The target was the non-canonical purine NTP pyrophosphatase (RdgB/HAM1 family) from the Patescibacteria group, or possibly one domain of it.

Target sequence: MNMESITFITGNAAKAQFLSDYFKRPFEHVKLDLPEIQSLDLQEVVEDKAKRAYEHAQKPVLVEDVSLVLLALKKMPGPFIKWFVEALGDQGICDLATQIGDRRAHVEIIFALYDGTNMRTFTGEMDGTIAVEPDGASGFGWDTVFINDGYEITRAKMAEKDKEEWRVTGMRDKALVKMHEYFNNQEK

Starting minibinder sequence: MSIFIDDELLEEFKESFKEELSKKISKEKLDKFLEKFEIFMKNIAKGDKDYKEIGKKMLKVLN

Co-folded model of the target and the binder:
Amino acid sequence: MNMESITFITGNAAKAQFLSDYFKRPFEHVKLDLPEIQSLDLQEVVEDKAKRAYEHAQKPVLVEDVSLVLLALKKMPGPFIKWFVEALGDQGICDLATQIGDRRAHVEIIFALYDGTNMRTFTGEMDGTIAVEPDGASGFGWDTVFINDGYEITRAKMAEKDKEEWRVTGMRDKALVKMHEYFNNQEK
Amino acid sequence: MSIFIDDELLEEFKESFKEELSKKISKEKLDKFLEKFEIFMKNIAKGDKDYKEIGKKMLKVLN
């Protein structure tokens, strides 16, 4: 399986552009409205998503999913973070962290590559805290509320000040480095 | 197939909130929050668009 044969299943143009910028080539991307299993296990969620995407597309697919965990809540919201953000907004996520009194968070992304036979996954993660208030306008979804450990600004503000530092410190880049190594080893 | 939240998962979620919020808010507020949280999660699982409004009301209980 080579990089040119893969279709990225996403309705988010910014996610597709990040991938194209990383690999310095266009990627075909398609939005599919697929059901997602409800689980705190991000690996299980993304692997099921890849299988459902393949069943629909009938060709090699790439999918991803994201988990944000508030450490005080153990494994929550986990993979449910997207619905929490949609319902509560950036301000609501900050307010929830304030009410709990512990802002520590762990975020994870898993990309899953599936060709109908072989499943490969690539994981990236970041540790940080939820900001008191949203700040900035750049980046992905909850970038306005997440502050990487070792930093004092949100990821959105980081992206505004230094796009490259935002990229290299991010969970997506860490996952894509592993995927890039996988493709390089396949070609050699 | 498994697109529904099972009762075990939902109870695990509710217990995590109880552990953190019981020492910060009244039992009355906590019970109301957990009631709305359950409805919120079930509507997400069903794909019911009302989860957004329920989520806002759920958060407001904490204020």
């Amino acid at each position: 399986m080579n990089m040119e044969s893969i279709t990225f299943i996403t309705g988010n143009a910014a996610k597709a552009q990040f991938l194209s910028d990383y690999f310095k080539r266009p990627f075909e991307h398609v939005k599919l409205d697929l059901p997602e299993i409800q689980s705190l296990d991000l690996q299980e969620v993304v692997e099921d998503k890849a299988k459902r995407a393949y069943e629909h597309a009938q060709k090699p697919v790439l999918v991803e999913d994201v988990s944000l965990v508030l450490l005080a809540l153990k494994k929550m919201p986990g993979p449910f973070i997207k619905w929490f953000v949609e319902a509560l907004g950036d301000q609501g996520i900050c307010d929830l962290a304030t009410q709990i009194g512990d802002r520590r968070a762990h975020v994870e992304i898993i990309f899953a590559l599936y060709d109908g036979t072989n499943m490969r996954t690539f994981t990236g993660e970041m540790d940080g805290t939820i900001a008191v208030e949203p700040d900035g306008a750049s980046g992905f979804g909850w970038d306005t509320v997440f502050i990487n450990d070792g930093y004092e600004i949100t990821r959105a503000k980081m992206a505004e000040k230094d796009k490259e530092e935002w990229r290299v410190t991010g969970m997506r880049d860490k996952a894509l480095v592993k995927m890039h190594e996988y493709f390089n080893n396949q070609e050699k | 197939m498994s697109i529904f939240i099972d009762d075990e998962l939902l109870e695990e979620f509710k217990e995590s909130f109880k552990e953190e919020l019981s020492k910060k808010i009244s039992k009355e507020k906590l019970d109301k929050f957990l009631e709305k949280f359950e409805i919120f999660m079930k509507n997400i699982a069903k794909g019911d668009k009302d989860y957004k409004e329920i989520g806002k009301k759920m958060l407001k209980v904490l204020n």

All structures and binding changes described here were predicted computationally, and none was measured in the laboratory.

## Candidate 1: D48N

On a first assessment, D48N was predicted to leave binding about the same, and the starting design remained the current lead. Neither side chain at this binder loop position made a stable target contact, which probably made the loss of charge unimportant.

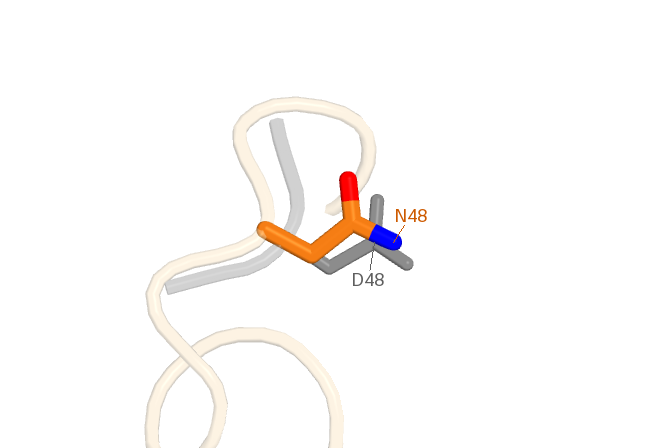
D48N, with no target residue near enough to draw; close-ups show old side chains in gray, new ones in orange and target residues in blue. Dashes in these pictures mark polar contacts in a single prediction; the text counts only contacts that most of the models share.

## Candidate 2: F13L+G55E

The complex bearing F13L+G55E was predicted to be far looser than that of the current lead. Binder F13, in helix 1, had packed against target L40, M76 and F80, while G55, in helix 3, had grazed target A87 and L88. The variant had no reliable pose. Shrinking the aromatic side chain or placing a charge beside nonpolar residues could each have been responsible.

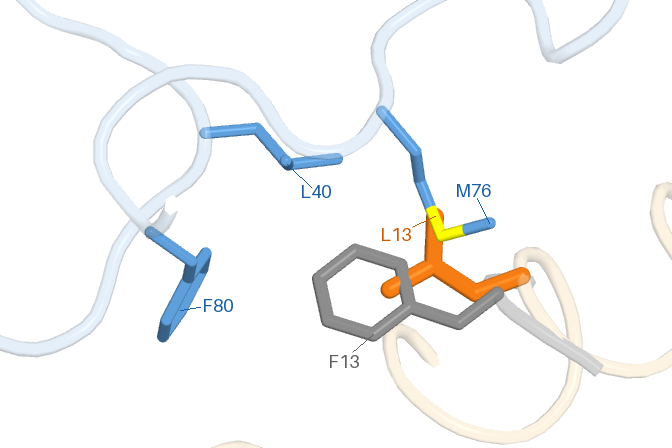
F13L, overlaid on the earlier pose, with target L40, M76 and F80.

## Candidate 3: F17R+L62K

For F17R+L62K, expected binding was much weaker than the current lead's. In helix 1, binder F17 had rested on target L73 and M76, whereas arginine reached only A72. In helix 3, lysine lost the contact of binder L62 with target Q99. The pose shifted, drawing binder F13 away from target L40 and F80. Both substitutions put charge where nonpolar side chains had packed, and their effects could not be separated.

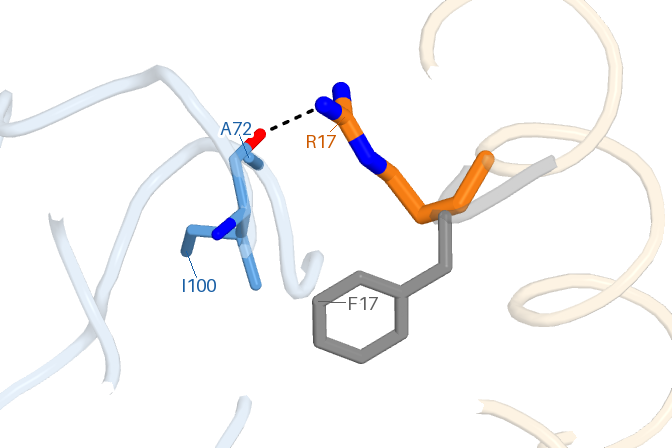
F17R with target A72 and I100, the old binder overlaid on the new pose.

## Candidate 4: I5L+A45V

I5L+A45V appeared neutral for predicted binding and was not retained. Leucine at binder loop position 5 only brushed target Q38, against which isoleucine had packed, while valine at position 45 in helix 2 turned a marginal contact with Q38 into a fuller one. The two changes may have offset each other.

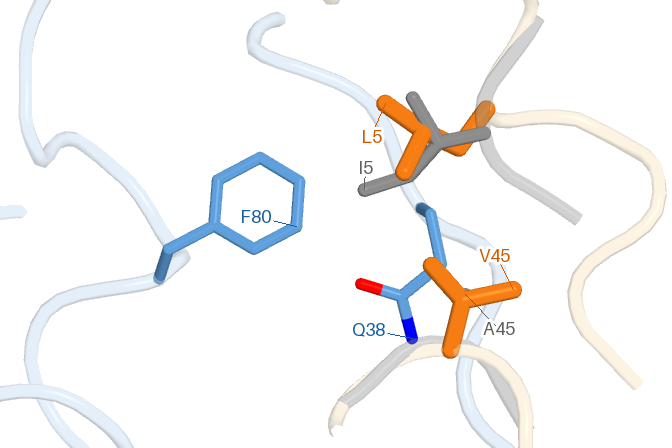
I5L+A45V with target Q38 and F80.

## Candidate 5: M41A

With M41A, the modelled complex was far looser than with the current lead. Binder M41, in helix 2, had packed against target F80 and F84, and alanine made no lasting contact. New contacts elsewhere, including binder I3 with target W83 and binder F37 with target F84, did not compensate. The long, flexible methionine probably filled space against the aromatic rings that a methyl group left empty.

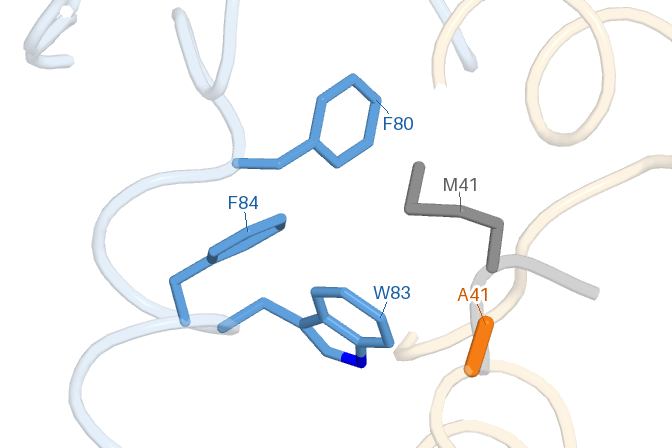
M41A with target F80, W83 and F84.

## Candidate 6: I5L+L21I

The I5L+L21I variant was expected to bind more weakly than the current lead. Binder position 5 lost its packing on target Q38, and position 21, in helix 1, lost a marginal contact with target Q99. I5L had been tolerated alongside A45V, so either L21I was harmful or valine had masked a cost of I5L.

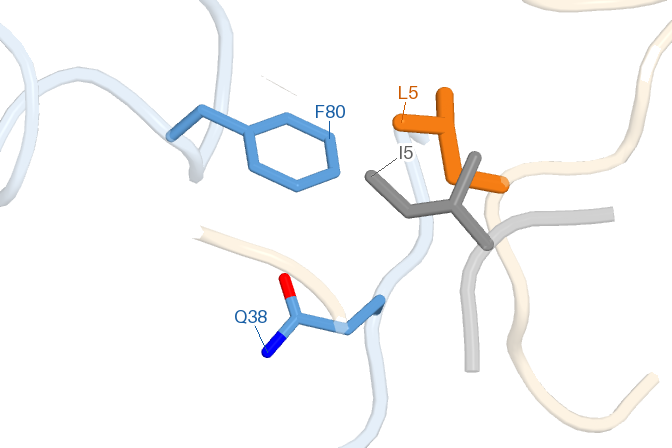
I5L with target Q38 and F80.

## Candidate 7: L62K

L62K alone sharply reduced predicted binding. Binder L62 had packed against target Q99, and with lysine no dependable pose emerged, suggesting that this site favored a nonpolar side chain despite its polar partner. This substitution could by itself have accounted for candidate 3, leaving the effect of F17R unresolved.

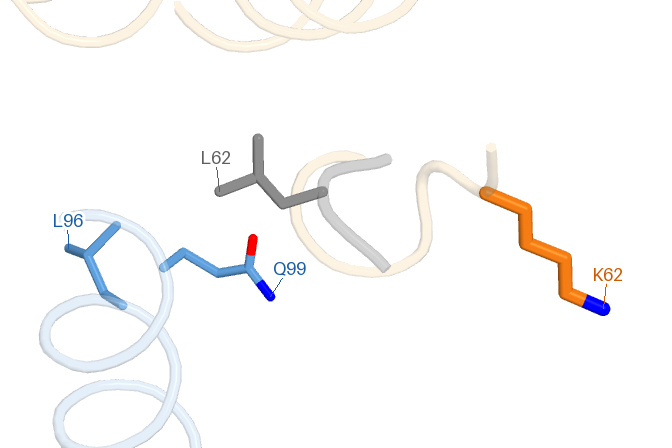
L62K, overlaid on the earlier pose, with target L96 and Q99.

## Candidate 8: F40D+L59W

The complex carrying F40D+L59W was predicted to be much looser than the current lead's. Binder F40, in helix 2, had covered target F84 and A87, but aspartate scarcely reached A87. In helix 3, tryptophan kept the contacts of binder L59 with target L88 and G92 and added Q91. The pose moved, breaking the salt bridge between binder E19 and target K74. A carboxylate facing nonpolar surface and a bulky ring displacing the helix were both plausible causes.

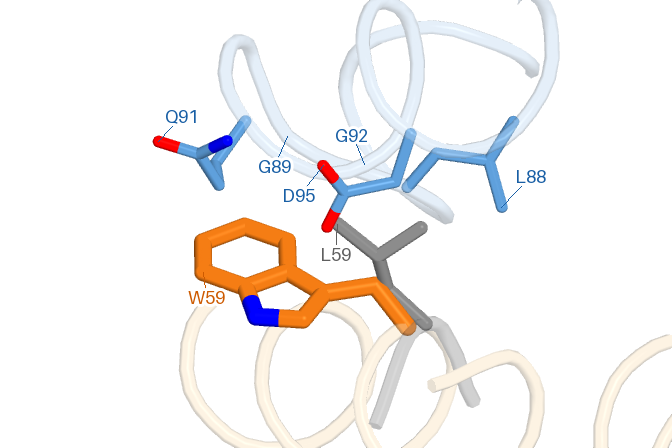
L59W with target L88, G89, Q91, G92 and D95, the old binder overlaid on the new pose.

## Candidate 9: F40M

For F40M, expected binding was stronger, and this candidate became the current lead. Binder position 40 now packed on target A87 and L88 instead of F84 and A87. Elsewhere, binder I3, E12 and F37 gained contacts with target W83, L40 and F84, respectively, while binder Y51 left W83. Methionine may have fitted the target helix more easily than a rigid ring while remaining nonpolar. Several of the same rearrangements had accompanied M41A, so they alone did not explain the gain.

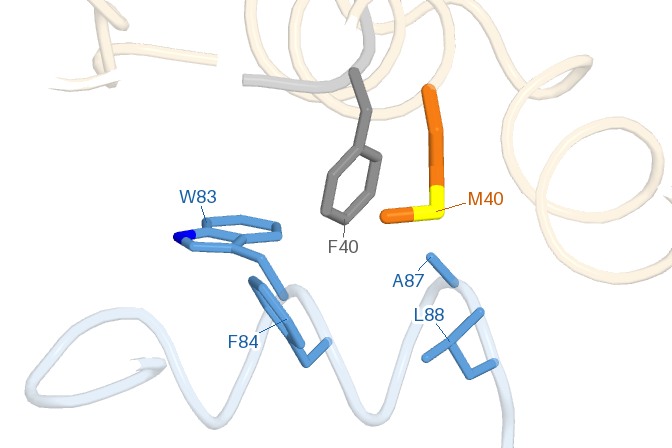
F40M with target W83, F84, A87 and L88.

## Candidate 10: I3E+L21E

I3E+L21E greatly impaired predicted binding relative to the current lead. Glutamate at binder loop position 3 lost the packing of isoleucine on target W83, while glutamate at position 21, where leucine had no stable contact, just reached target I100. The pose changed, and binder E12 and F13 left target L40. Either charge may have been unsuited to its nonpolar neighborhood.

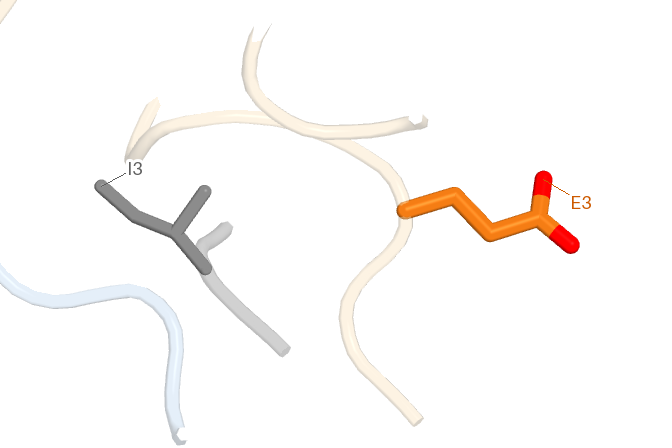
I3E, the old binder overlaid on the new pose, with no target residue near enough to draw.

## Candidate 11: F17Y

The F17Y complex was modelled as far looser than that of the current lead. Binder F17 had contacted target L73, M76 and L96, whereas tyrosine retained only L73. Because the residues differ by a single hydroxyl, the result suggested a snug hydrophobic site with little room for a polar group and no partner for it.

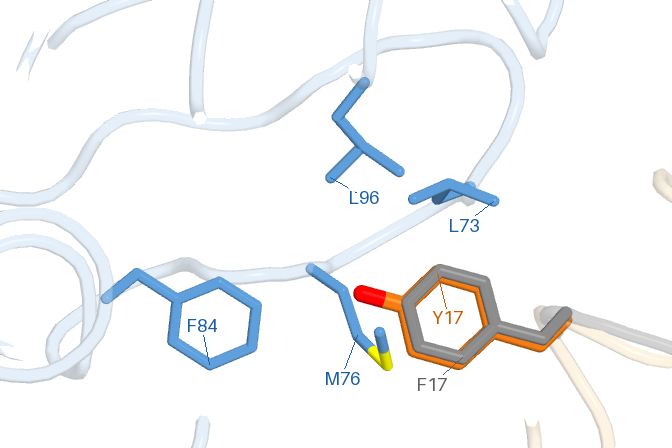
F17Y with target L73, M76, F84 and L96.

## Candidate 12: F37Y

The F37Y variant was expected to bind less well than the current lead. Both rings at this position in binder helix 2 packed on target F84, but binder M41 lost its contact with F84, and binder E12 its contact with target L40. The hydroxyl may have disturbed neighboring packing, though at a smaller cost than at position 17.

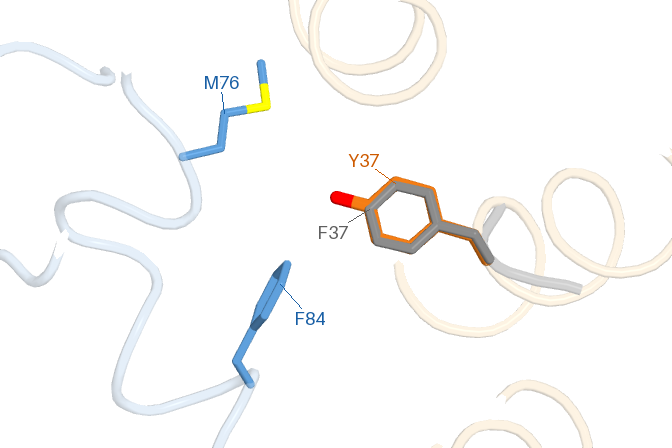
F37Y with target M76 and F84.

## Candidate 13: E20R+K24L

E20R+K24L improved predicted binding and was carried forward as the current lead. In binder helix 1, arginine kept the contacts of E20 with target A72 and L73, added packing on I100 and hydrogen-bonded to its backbone. Leucine replaced the hydrogen bond from binder K24 to that backbone with packing on I100, which binder L21 also now contacted. The pair thus appeared to preserve a polar interaction while covering I100 more fully, although neither substitution was tested alone.

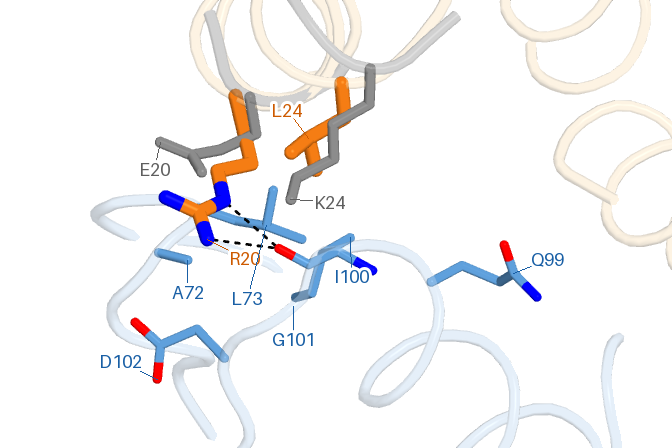
E20R+K24L with target A72, L73, Q99, I100, G101 and D102.

## Candidate 14: I3Y+N63Q

The complex bearing I3Y+N63Q was predicted to be tighter, making this candidate the current lead. Tyrosine at binder position 3 packed on target W83, as isoleucine had, and binder A45 also came into contact with W83. At the binder's C-terminus, glutamine gave up the hydrogen bond from N63 to target Q99, leaving a glancing contact. A broader aromatic surface against the tryptophan was a plausible explanation, but the contribution of I3Y was not isolated.

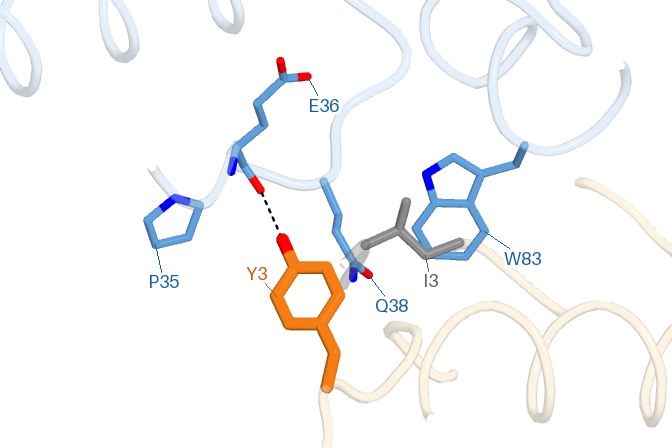
I3Y with target P35, E36, Q38 and W83, the old binder overlaid on the new pose.

## Candidate 15: Y3V+F13Q

For Y3V+F13Q, expected binding fell far below the current lead's. Valine at binder position 3 contacted target Q38 instead of W83, and glutamine at position 13 kept target M76 but lost L40 and F80. The backbone hydrogen bonds from binder F4 and D6 to target Q38 also disappeared. Removing either ring could have loosened the binder's N-terminal region.

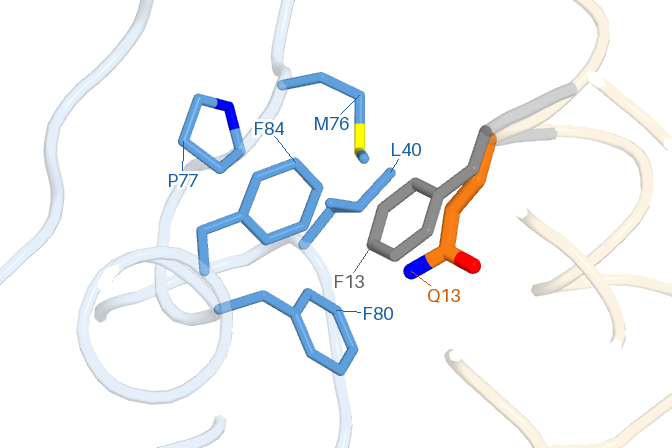
F13Q with target L40, M76, P77, F80 and F84.

## Requirements of the interface

The best design was candidate 14, which carried I3Y+E20R+K24L+F40M+N63Q. It had a confidently modelled interface and was predicted to bind far better than the starting design.

Final sequence: MSYFIDDELLEEFKESFKERLSKLISKEKLDKFLEKFEIMMKNIAKGDKDYKEIGKKMLKVLQ

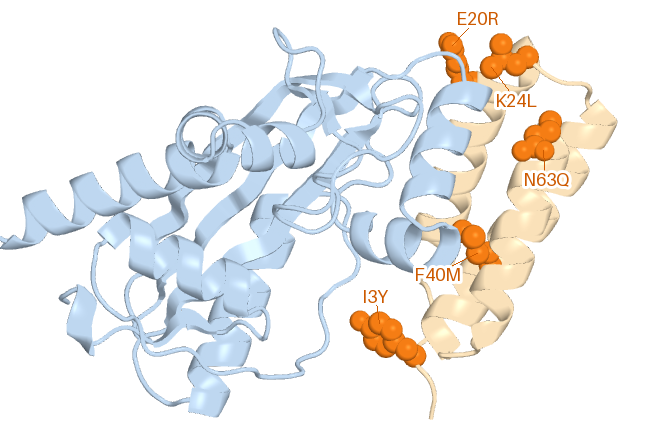
The final complex, with the target in pale blue, the binder in pale orange and side chains that differ from the start as orange spheres.

The predictions favored broad nonpolar coverage of target L40, L73, M76, F80, W83, F84, A87 and L88. Single substitutions supported phenylalanine over tyrosine at binder positions 17 and 37, methionine over phenylalanine at 40, a long nonpolar side chain at 41, and leucine over lysine at 62. Paired substitutions pointed less directly to aromatic rings at 3 and 13, and to arginine at 20 with leucine at 24 around target I100.

The favored design complemented this packing with salt bridges from binder E19 to target K74 and from binder K52 to target E86, and with hydrogen bonds from binder Y51 to target E86 and from the backbone of binder F4 and D6 to target Q38. The predictions argued against shortening the central hydrophobic side chains or adding hydroxyls or charges among them. The one charge gained, binder R20, had both nonpolar surface to lie along and a target backbone group to hydrogen-bond with.